The target is a Corynebacterium protein annotated as containing an IS21-like transposase C-terminal domain. Its binding site combines helices, loops and a short stretch of strand, and the binder is a nanobody. All structures and binding outcomes described here are computed rather than measured.

Target sequence: MFGVRPAVRLPRNYYVTVDTNQYSVDPTFIDRLVTVRSTLDEIAVTGPHGEPAAVHPRHWGQHKVITDPAHTQTARAMRRDLATASERFQPDTAVDIADLSIYDHIA

Starting nanobody: QVQLVESGGGLVQAGGSLRLSCAASGFTFSILAIHWYRQAPGKEREWVAAILSRGPYIHYADSVKGRFTISRDNAKNTVYLQMNSLKPEDTAVYYCNVVGLGPGGDISDYWGQGTQVTVSA

The two are predicted to dock like this:
Amino acid sequence: MFGVRPAVRLPRNYYVTVDTNQYSVDPTFIDRLVTVRSTLDEIAVTGPHGEPAAVHPRHWGQHKVITDPAHTQTARAMRRDLATASERFQPDTAVDIADLSIYDHIA
Amino acid sequence: QVQLVESGGGLVQAGGSLRLSCAASGFTFSILAIHWYRQAPGKEREWVAAILSRGPYIHYADSVKGRFTISRDNAKNTVYLQMNSLKPEDTAVYYCNVVGLGPGGDISDYWGQGTQVTVSA
């Protein structure tokens, strides 16, 4: 049997942990089962049907966070799409509060 | 309601070409990615190709690299799989899979019914 490990559900922060190190995963897999495969040289993450979800060089240090910038860019796009789809809540009050947030930025 | 309409399958001789289409409609979610899969008789479903709805990410399985090309037309919510230099081992039912982001933040996927591709020796 190849080392197919129990799949885990990708958390909303879109990282998987291997030997205390965290590796980013394509955020389109959030809340879906992913399988992590570790070799001497590589961390590979696949989706539930073998889709490539991440590939990283393996790191042997401790407590490292390894991020692919493409995953961060995808997550930003997803948040933007979600905000556009959901903006019916508190429309006028939220706009007024957003105008004041510029001043909070300095604090 | 959500509809995924696959088309373009058929019977072709080895070395031939086919172009598959997957058109998505009737949805309230944001399309994030579209994948092609295939399943041959007696085998597990295998991933073939992926394209993100935004950005440059296109990926292929090693077995089809250089022969298959995935592309999209976002205005039509349609993805194409151009299959060239077809081999008998490409014989399978081909499925499209659409990954969607719902208005509540849930990510789900949707499957088409599949289209048969048969490559004769």
């Amino acid at each position: 049997m190849f080392g197919v490990r129990p799949a885990v559900r990708l958390p909303r922060n879109y990282y998987v942990t291997v030997d205390t190190n965290q590796y980013s995963v394509d955020p389109t897999f959030i809340d879906r089962l992913v399988t992590v495969r570790s070799t001497l040289d590589e961390i590979a993450v696949t989706g539930p049907h073998g889709e490539p979800a991440a590939v990283h060089p393996r790191h042997w240090g401790q407590h490292k966070v390894i991020t692919d910038p493409a995953h961060t860019q995808t997550a930003r796009a997803m948040r933007r799409d979600l905000a556009t789809a959901s903006e019916r809540f508190q429309p006028d009050t939220a706009v007024d509060i957003a105008d004041l947030s510029i001043y909070d930025h300095i604090a | 309601q959500v509809q995924l309409v696959e088309s373009g399958g058929g019977l072709v001789q080895a070395g031939g070409s086919l172009r598959l289409s997957c058109a998505a409609s009737g949805f309230t979610f944001s399309i994030l990615a579209i994948h092609w899969y295939r399943q041959a008789p007696g085998k597990e479903r295998e991933w073939v190709a992926a394209i993100l709805s935004r950005g440059p990410y296109i990926h292929y399985a090693d077995s089809v690299k250089g022969r298959f090309t995935i592309s999209r037309d976002n205005a039509k919510n349609t993805v194409y799989l151009q299959m060239n230099s077809l081999k008998p081992e490409d014989t399978a039912v081909y499925y499209c899979n659409v990954v969607g982001l719902g208005p509540g933040g849930d990510i789900s996927d949707y499957w088409g019914q599949g289209t048969q591709v048969t490559v004769s020796a």

Numbering is sequential along each chain, not by an antibody scheme. Each round mutates the template, the best design so far, and is compared with it.

For binding to the target, p.Arg54Trp + p.Gly104Phe is predicted to be highly beneficial, and it becomes the template. In CDR2, Arg54 forms a salt bridge with target Asp81, whereas Trp54 lies against target Gln73, Thr74 and Ala77 as the binder repositions. CDR3 residue 104 only grazes target Leu82, before and after. Broader helix coverage may explain the gain, but neither mutation is isolated.

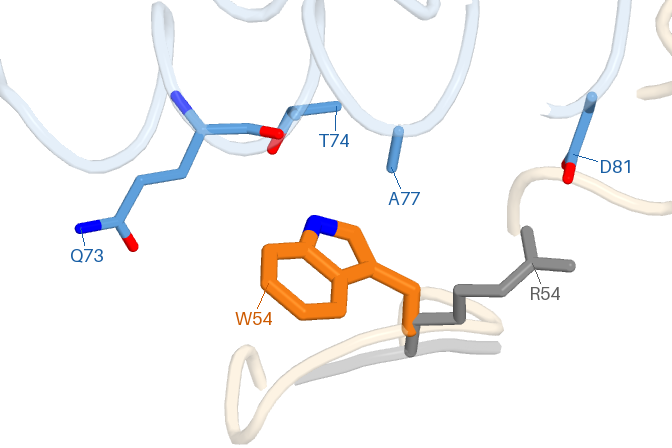
Close-up of p.Arg54Trp with target Gln73, Thr74, Ala77 and Asp81, showing the old side chain gray, the new orange and target residues blue. These views use one predicted model apiece and draw its polar contacts as dashes; a bond that most other predictions lack is treated as absent in the text.

Round two introduces p.Asp109Glu in CDR3, and the predicted hold tightens. Glu109 keeps the salt bridge to target Arg32 and also touches and hydrogen-bonds to target His49, probably thanks to its extra methylene. Binder Arg45 gains a hydrogen bond to the same histidine, and binder Leu101 reaches target Leu82. The mutation is carried forward.

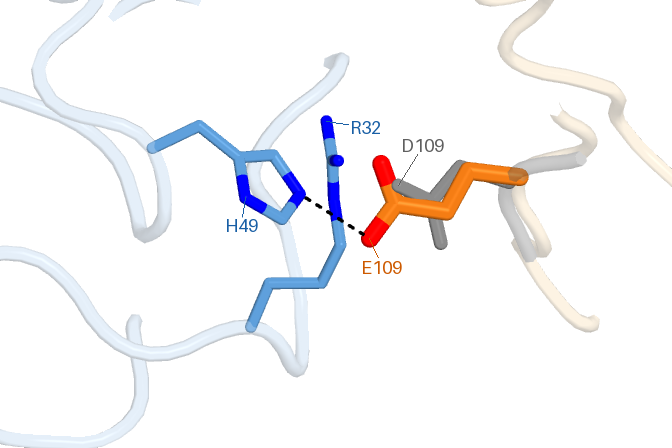
Close-up of p.Asp109Glu with target Arg32 and His49.

When p.His35Gly + p.Tyr57His is modelled, the complex is strongly destabilized. In the template, CDR1 His35 rests against target Glu51, while CDR2 Tyr57 touches target Ala70 and hydrogen-bonds to target Gln73. Shortening both may remove support, but the variant cannot be placed reliably, so its contacts are unknown.

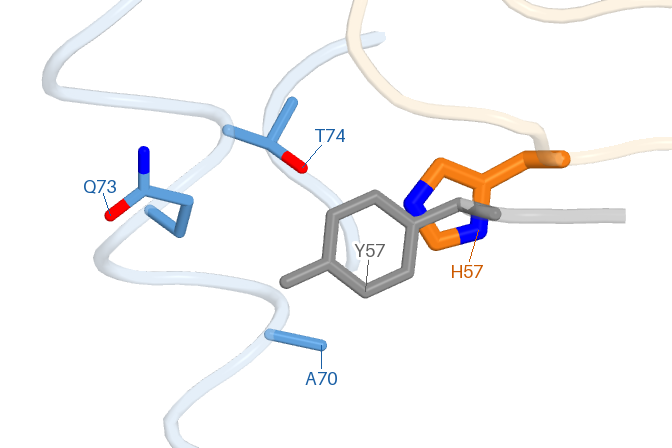
Close-up of p.Tyr57His with target Ala70, Gln73 and Thr74.

With p.Leu32Val + p.Gly102Pro, affinity will probably fall sharply. CDR1 Leu32 sits against target Thr28 and Met78, and CDR3 Gly102 skims target Leu82. Valine may fall short, or proline may constrain the loop; no dependable binding mode emerges to distinguish these possibilities.

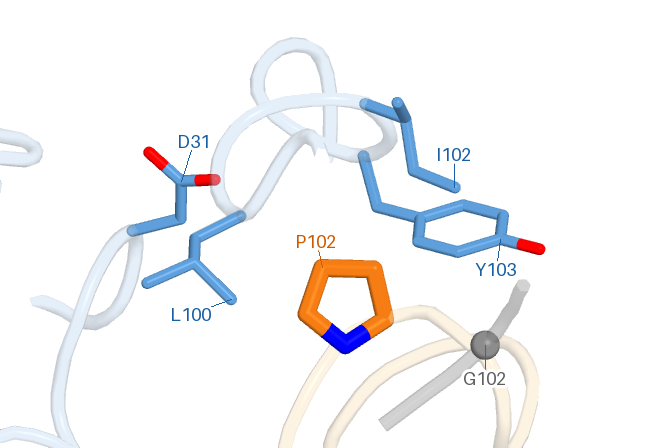
Close-up of p.Gly102Pro with target Asp31, Leu100, Ile102 and Tyr103.

In round five, p.Trp54Lys greatly destabilizes the modelled complex. Of the tryptophan's target partners, Gln73, Thr74 and Ala77, lysine retains only Ala77. Binder Leu52 also loses target Thr74, and binder Leu101 loses target Leu82. In this template, a slender chain apparently cannot replace the ring's coverage of the helix.

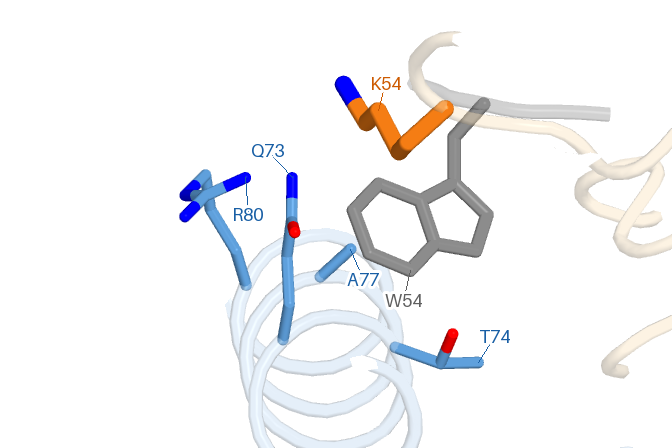
Close-up of p.Trp54Lys with target Gln73, Thr74, Ala77 and Arg80.

The p.Leu32Tyr + p.Ile107Val variant looks, in prediction, like a far worse binder than the template. It enlarges the CDR1 residue facing target Thr28 and Met78 and trims the CDR3 residue touching target Ile30. Crowding or lost nonpolar contact could be responsible, but its placement is too uncertain to tell.

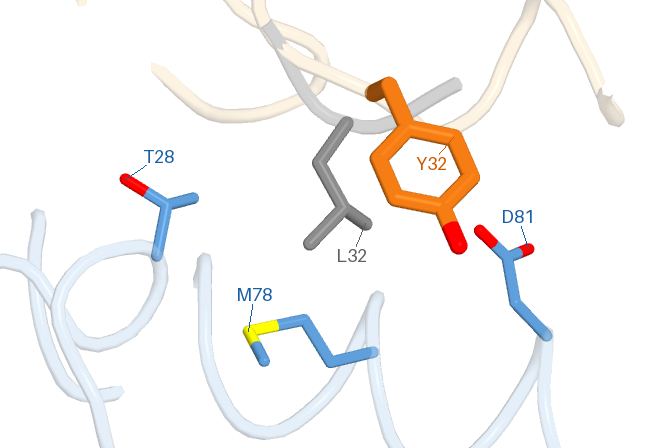
Close-up of p.Leu32Tyr with target Thr28, Met78 and Asp81, the variant laid onto the earlier design's pose.

For binding, p.Trp54Asp + p.Tyr57Met is predicted to be detrimental. Asp54 keeps target Ala77 and forms a salt bridge with target Arg80, but gives up target Gln73 and Thr74. Met57 still touches target Ala70, without the tyrosine's hydrogen bond. The new charge pair seems insufficient to repay these losses.

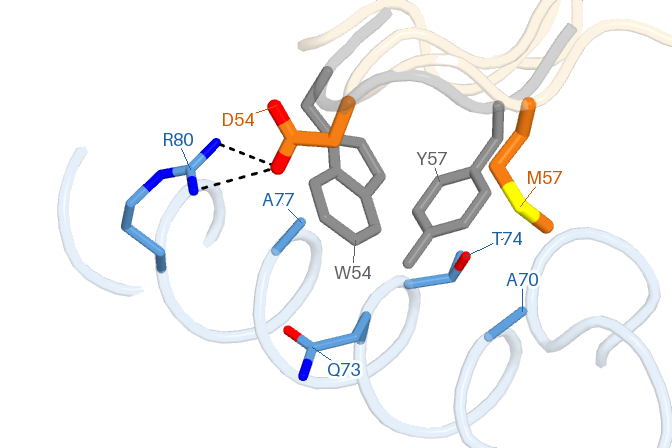
Close-up of p.Trp54Asp + p.Tyr57Met with target Ala70, Gln73, Thr74, Ala77 and Arg80.

Round eight brings p.Leu101Phe + p.Ile107Phe, and the computed hold is much looser. In the template's CDR3, Leu101 meets target Met78 and Leu82, and Ile107 meets target Ile30. Rigid rings may fit this nonpolar surface poorly, although the variant yields no trustworthy arrangement to inspect.

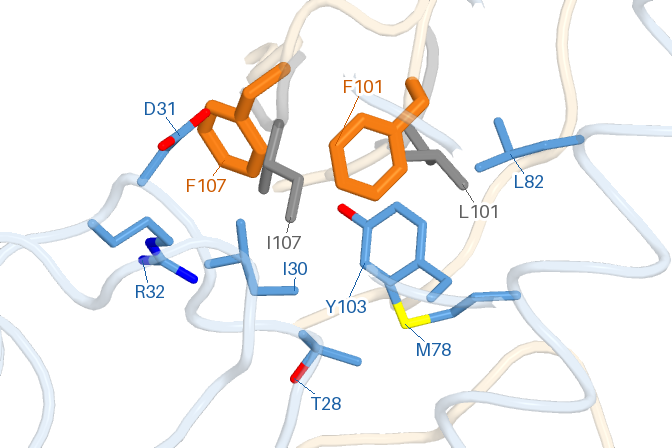
Close-up of p.Leu101Phe + p.Ile107Phe with target Thr28, Ile30, Met78 and Leu82.

When p.Gly105Arg is modelled in CDR3, the complex is destabilized. Glycine merely brushes target Arg12 and Leu82. Arginine contacts that leucine and makes a backbone hydrogen bond with target Arg12, but brings two positive charges together. The binder moves, and its Pro103 loses target Phe89. Repulsion, lost glycine flexibility or both may contribute.

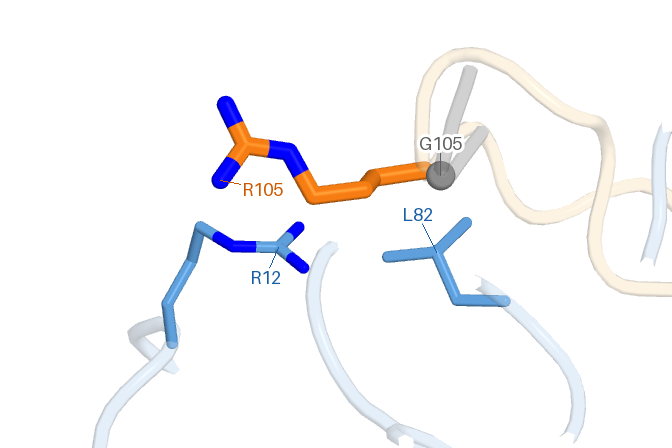
Close-up of p.Gly105Arg with target Arg12 and Leu82, the old binder laid onto the new pose.

With p.Tyr57Val + p.Leu101Ile, affinity is expected to drop steeply. Val57 keeps no consistent contact where tyrosine reached target Ala70 and Gln73. Ile101 loses target Leu82 and scarcely reaches target Met78. Binder Trp54 trades target Gln73 for Met78 and Asp81. Both new side chains branch near the backbone, which may limit their reach.

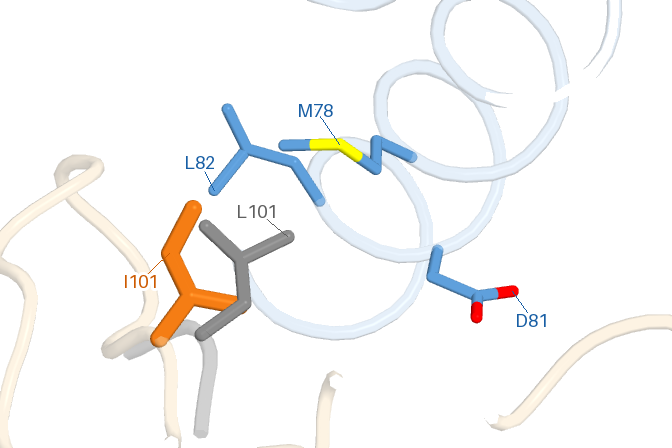
Close-up of p.Leu101Ile with target Met78, Asp81 and Leu82.

In round eleven, p.Ser30Lys + p.Gly105Leu destabilizes the predicted complex. In CDR1, Lys30 replaces the serine's hydrogen bond to target Asp81 with a salt bridge, while Leu105 settles against target Leu82. These seemingly favorable contacts do not explain the result, although the binder's position changes.

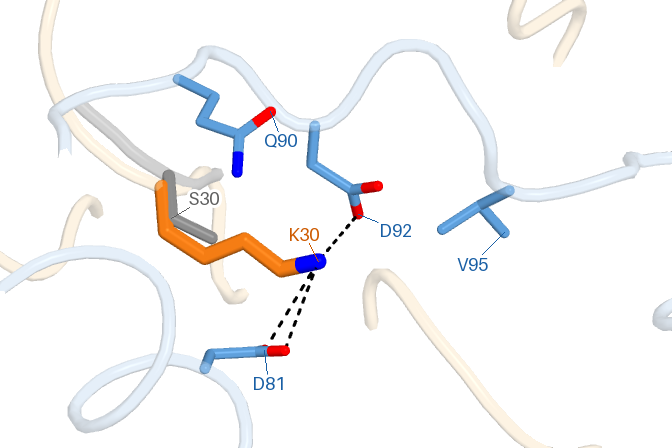
Close-up of p.Ser30Lys with target Asp81, Gln90, Asp92 and Val95, the old binder laid onto the new pose.

The p.Trp54Lys + p.Gly55Ile variant is predicted to bind better than the template, and replaces it. Where Gly55 had no stable contact, Ile55 lies against target Ala70 and Gln73. Lys54 keeps target Ala77 and, with the binder reseated, pairs with target Asp81. Binder His59 gains target Pro52, while Tyr57 loses its hydrogen bond. Since the lysine alone fared poorly in round five, Ile55 makes the difference, probably by restoring helix coverage.

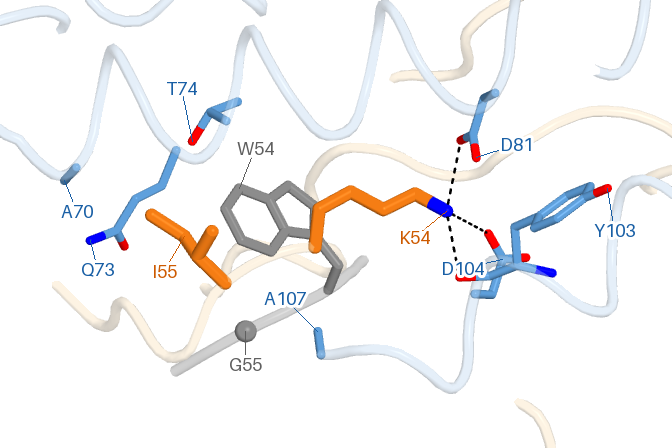
Close-up of p.Trp54Lys + p.Gly55Ile with target Ala70, Gln73, Thr74 and Asp81.

For binding, p.Ser30Gly + p.Ile107Arg is computed to be severely detrimental. Glycine lacks the hydroxyl that bonds to target Asp81, and arginine puts a charge where isoleucine meets target Thr28 and Ile30, near target Arg32. Either could matter, as no convincing complex is obtained.

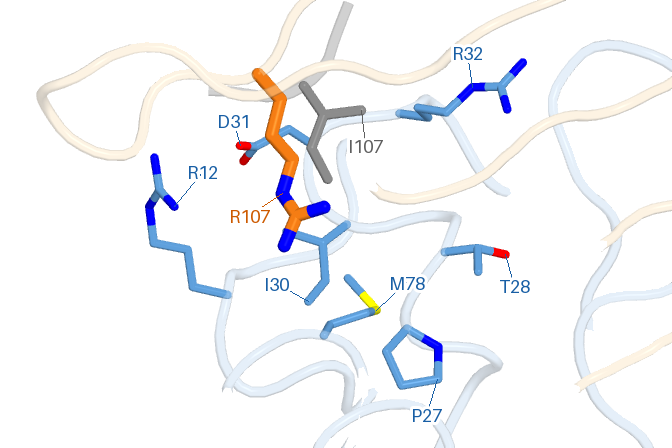
Close-up of p.Ile107Arg with target Thr28, Ile30, Arg32 and Met78.

Round fourteen applies p.Glu109Asp, and the predicted hold loosens. Aspartate preserves the salt bridge to target Arg32 but loses contact with target His49, and the binder shifts. This mirrors round two and suggests that length matters alongside charge.

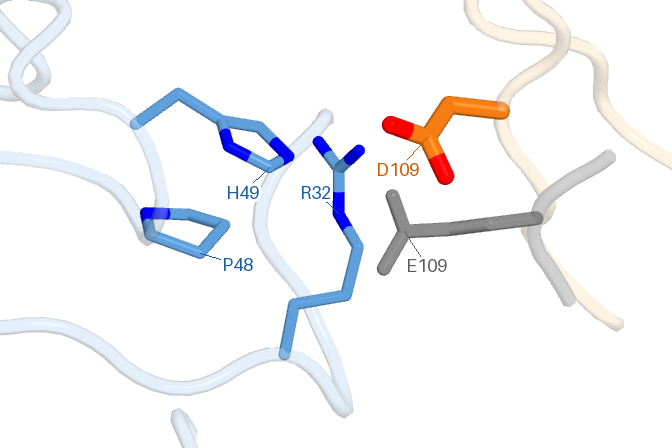
Close-up of p.Glu109Asp with target Arg32, Pro48 and His49.

When p.Gly102Leu is modelled, the complex is about as stable as before, and the template stands. Although the binder adjusts its position, leucine, like glycine, only grazes target Leu82, so the added bulk apparently finds little to grip.

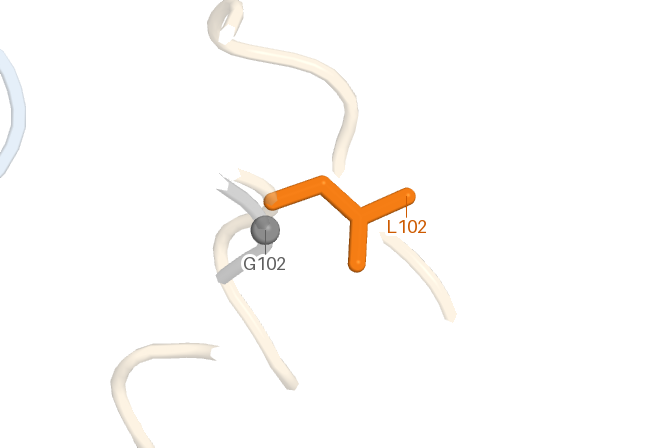
Close-up of p.Gly102Leu, with no target residue near enough to be drawn.

With p.Ser30Leu + p.Pro103Val, affinity will probably decrease. Leu30 touches target Asp81 but cannot hydrogen-bond to it through its side chain. As the binder moves, CDR3 Val103 meets target Phe89, Ile97 and Tyr103, whereas proline brushed target Leu82 and Ala85. The added contacts may not offset the loss of the hydroxyl or of proline's rigidity.

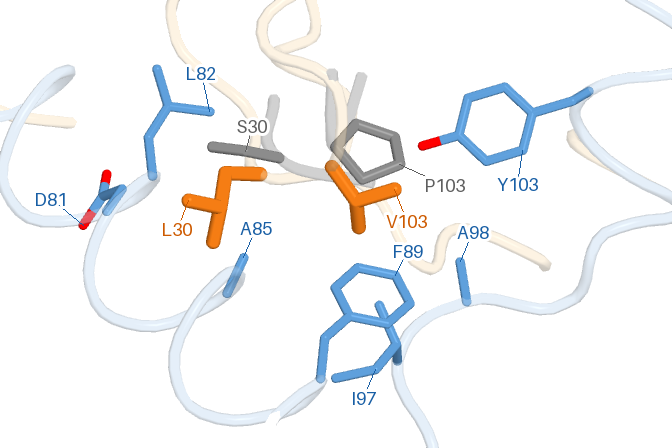
Close-up of p.Ser30Leu + p.Pro103Val with target Asp81, Phe89, Ile97 and Tyr103.

In round seventeen, p.Lys54Ala + p.Glu109Gln destabilizes the modelled complex. Ala54 loses target Asp81 and hardly reaches target Ala77. Gln109 holds target Arg32 by a hydrogen bond instead of a salt bridge, and releases target His49. Removing both charge pairs plausibly outweighs a new backbone hydrogen bond between binder Trp47 and that histidine.

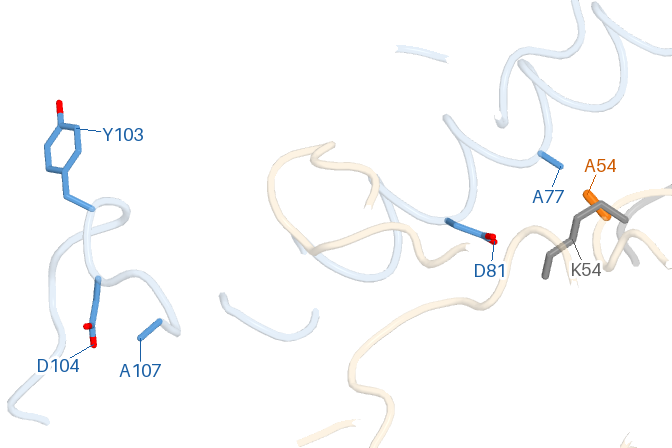
Close-up of p.Lys54Ala with target Ala77, Asp81, Tyr103 and Asp104.

The best design is therefore that of round twelve, carrying p.Arg54Lys + p.Gly55Ile + p.Gly104Phe + p.Asp109Glu. It has a confidently modelled interface and is predicted to bind far better than the starting nanobody.

Final nanobody: QVQLVESGGGLVQAGGSLRLSCAASGFTFSILAIHWYRQAPGKEREWVAAILSKIPYIHYADSVKGRFTISRDNAKNTVYLQMNSLKPEDTAVYYCNVVGLGPFGDISEYWGQGTQVTVSA

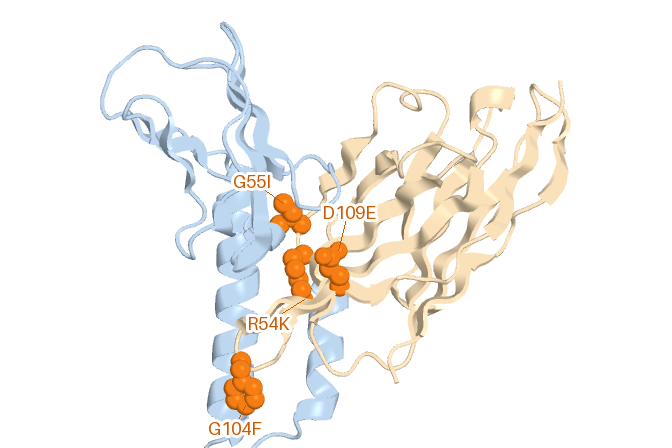
The whole final complex, with the target pale blue, the binder pale orange and side chains that differ from the start as orange spheres.

The predictions favor a binder that covers the target helix from Ala70 to Ala77, using either Trp54 or Ile55 with Lys54, the latter also pairing with target Asp81. They favor glutamate at binder position 109, long enough to engage both target Arg32 and His49. Binder His35, Tyr37, Trp47, His59 and Trp111 line the target loop from His49 to Pro52.

Aliphatic Leu32, Leu101 and Ile107 of the binder appear suited to the patch formed by target Thr28, Ile30, Met78 and Leu82, and a small hydroxyl at binder position 30 to target Asp81, though these positions were only changed in paired mutations. The predictions disfavor reshaping those aliphatic residues, giving up helix coverage for a charge, shortening or neutralizing binder Glu109, and replacing binder Gly105 with a bulky residue, including a positive one beside target Arg12.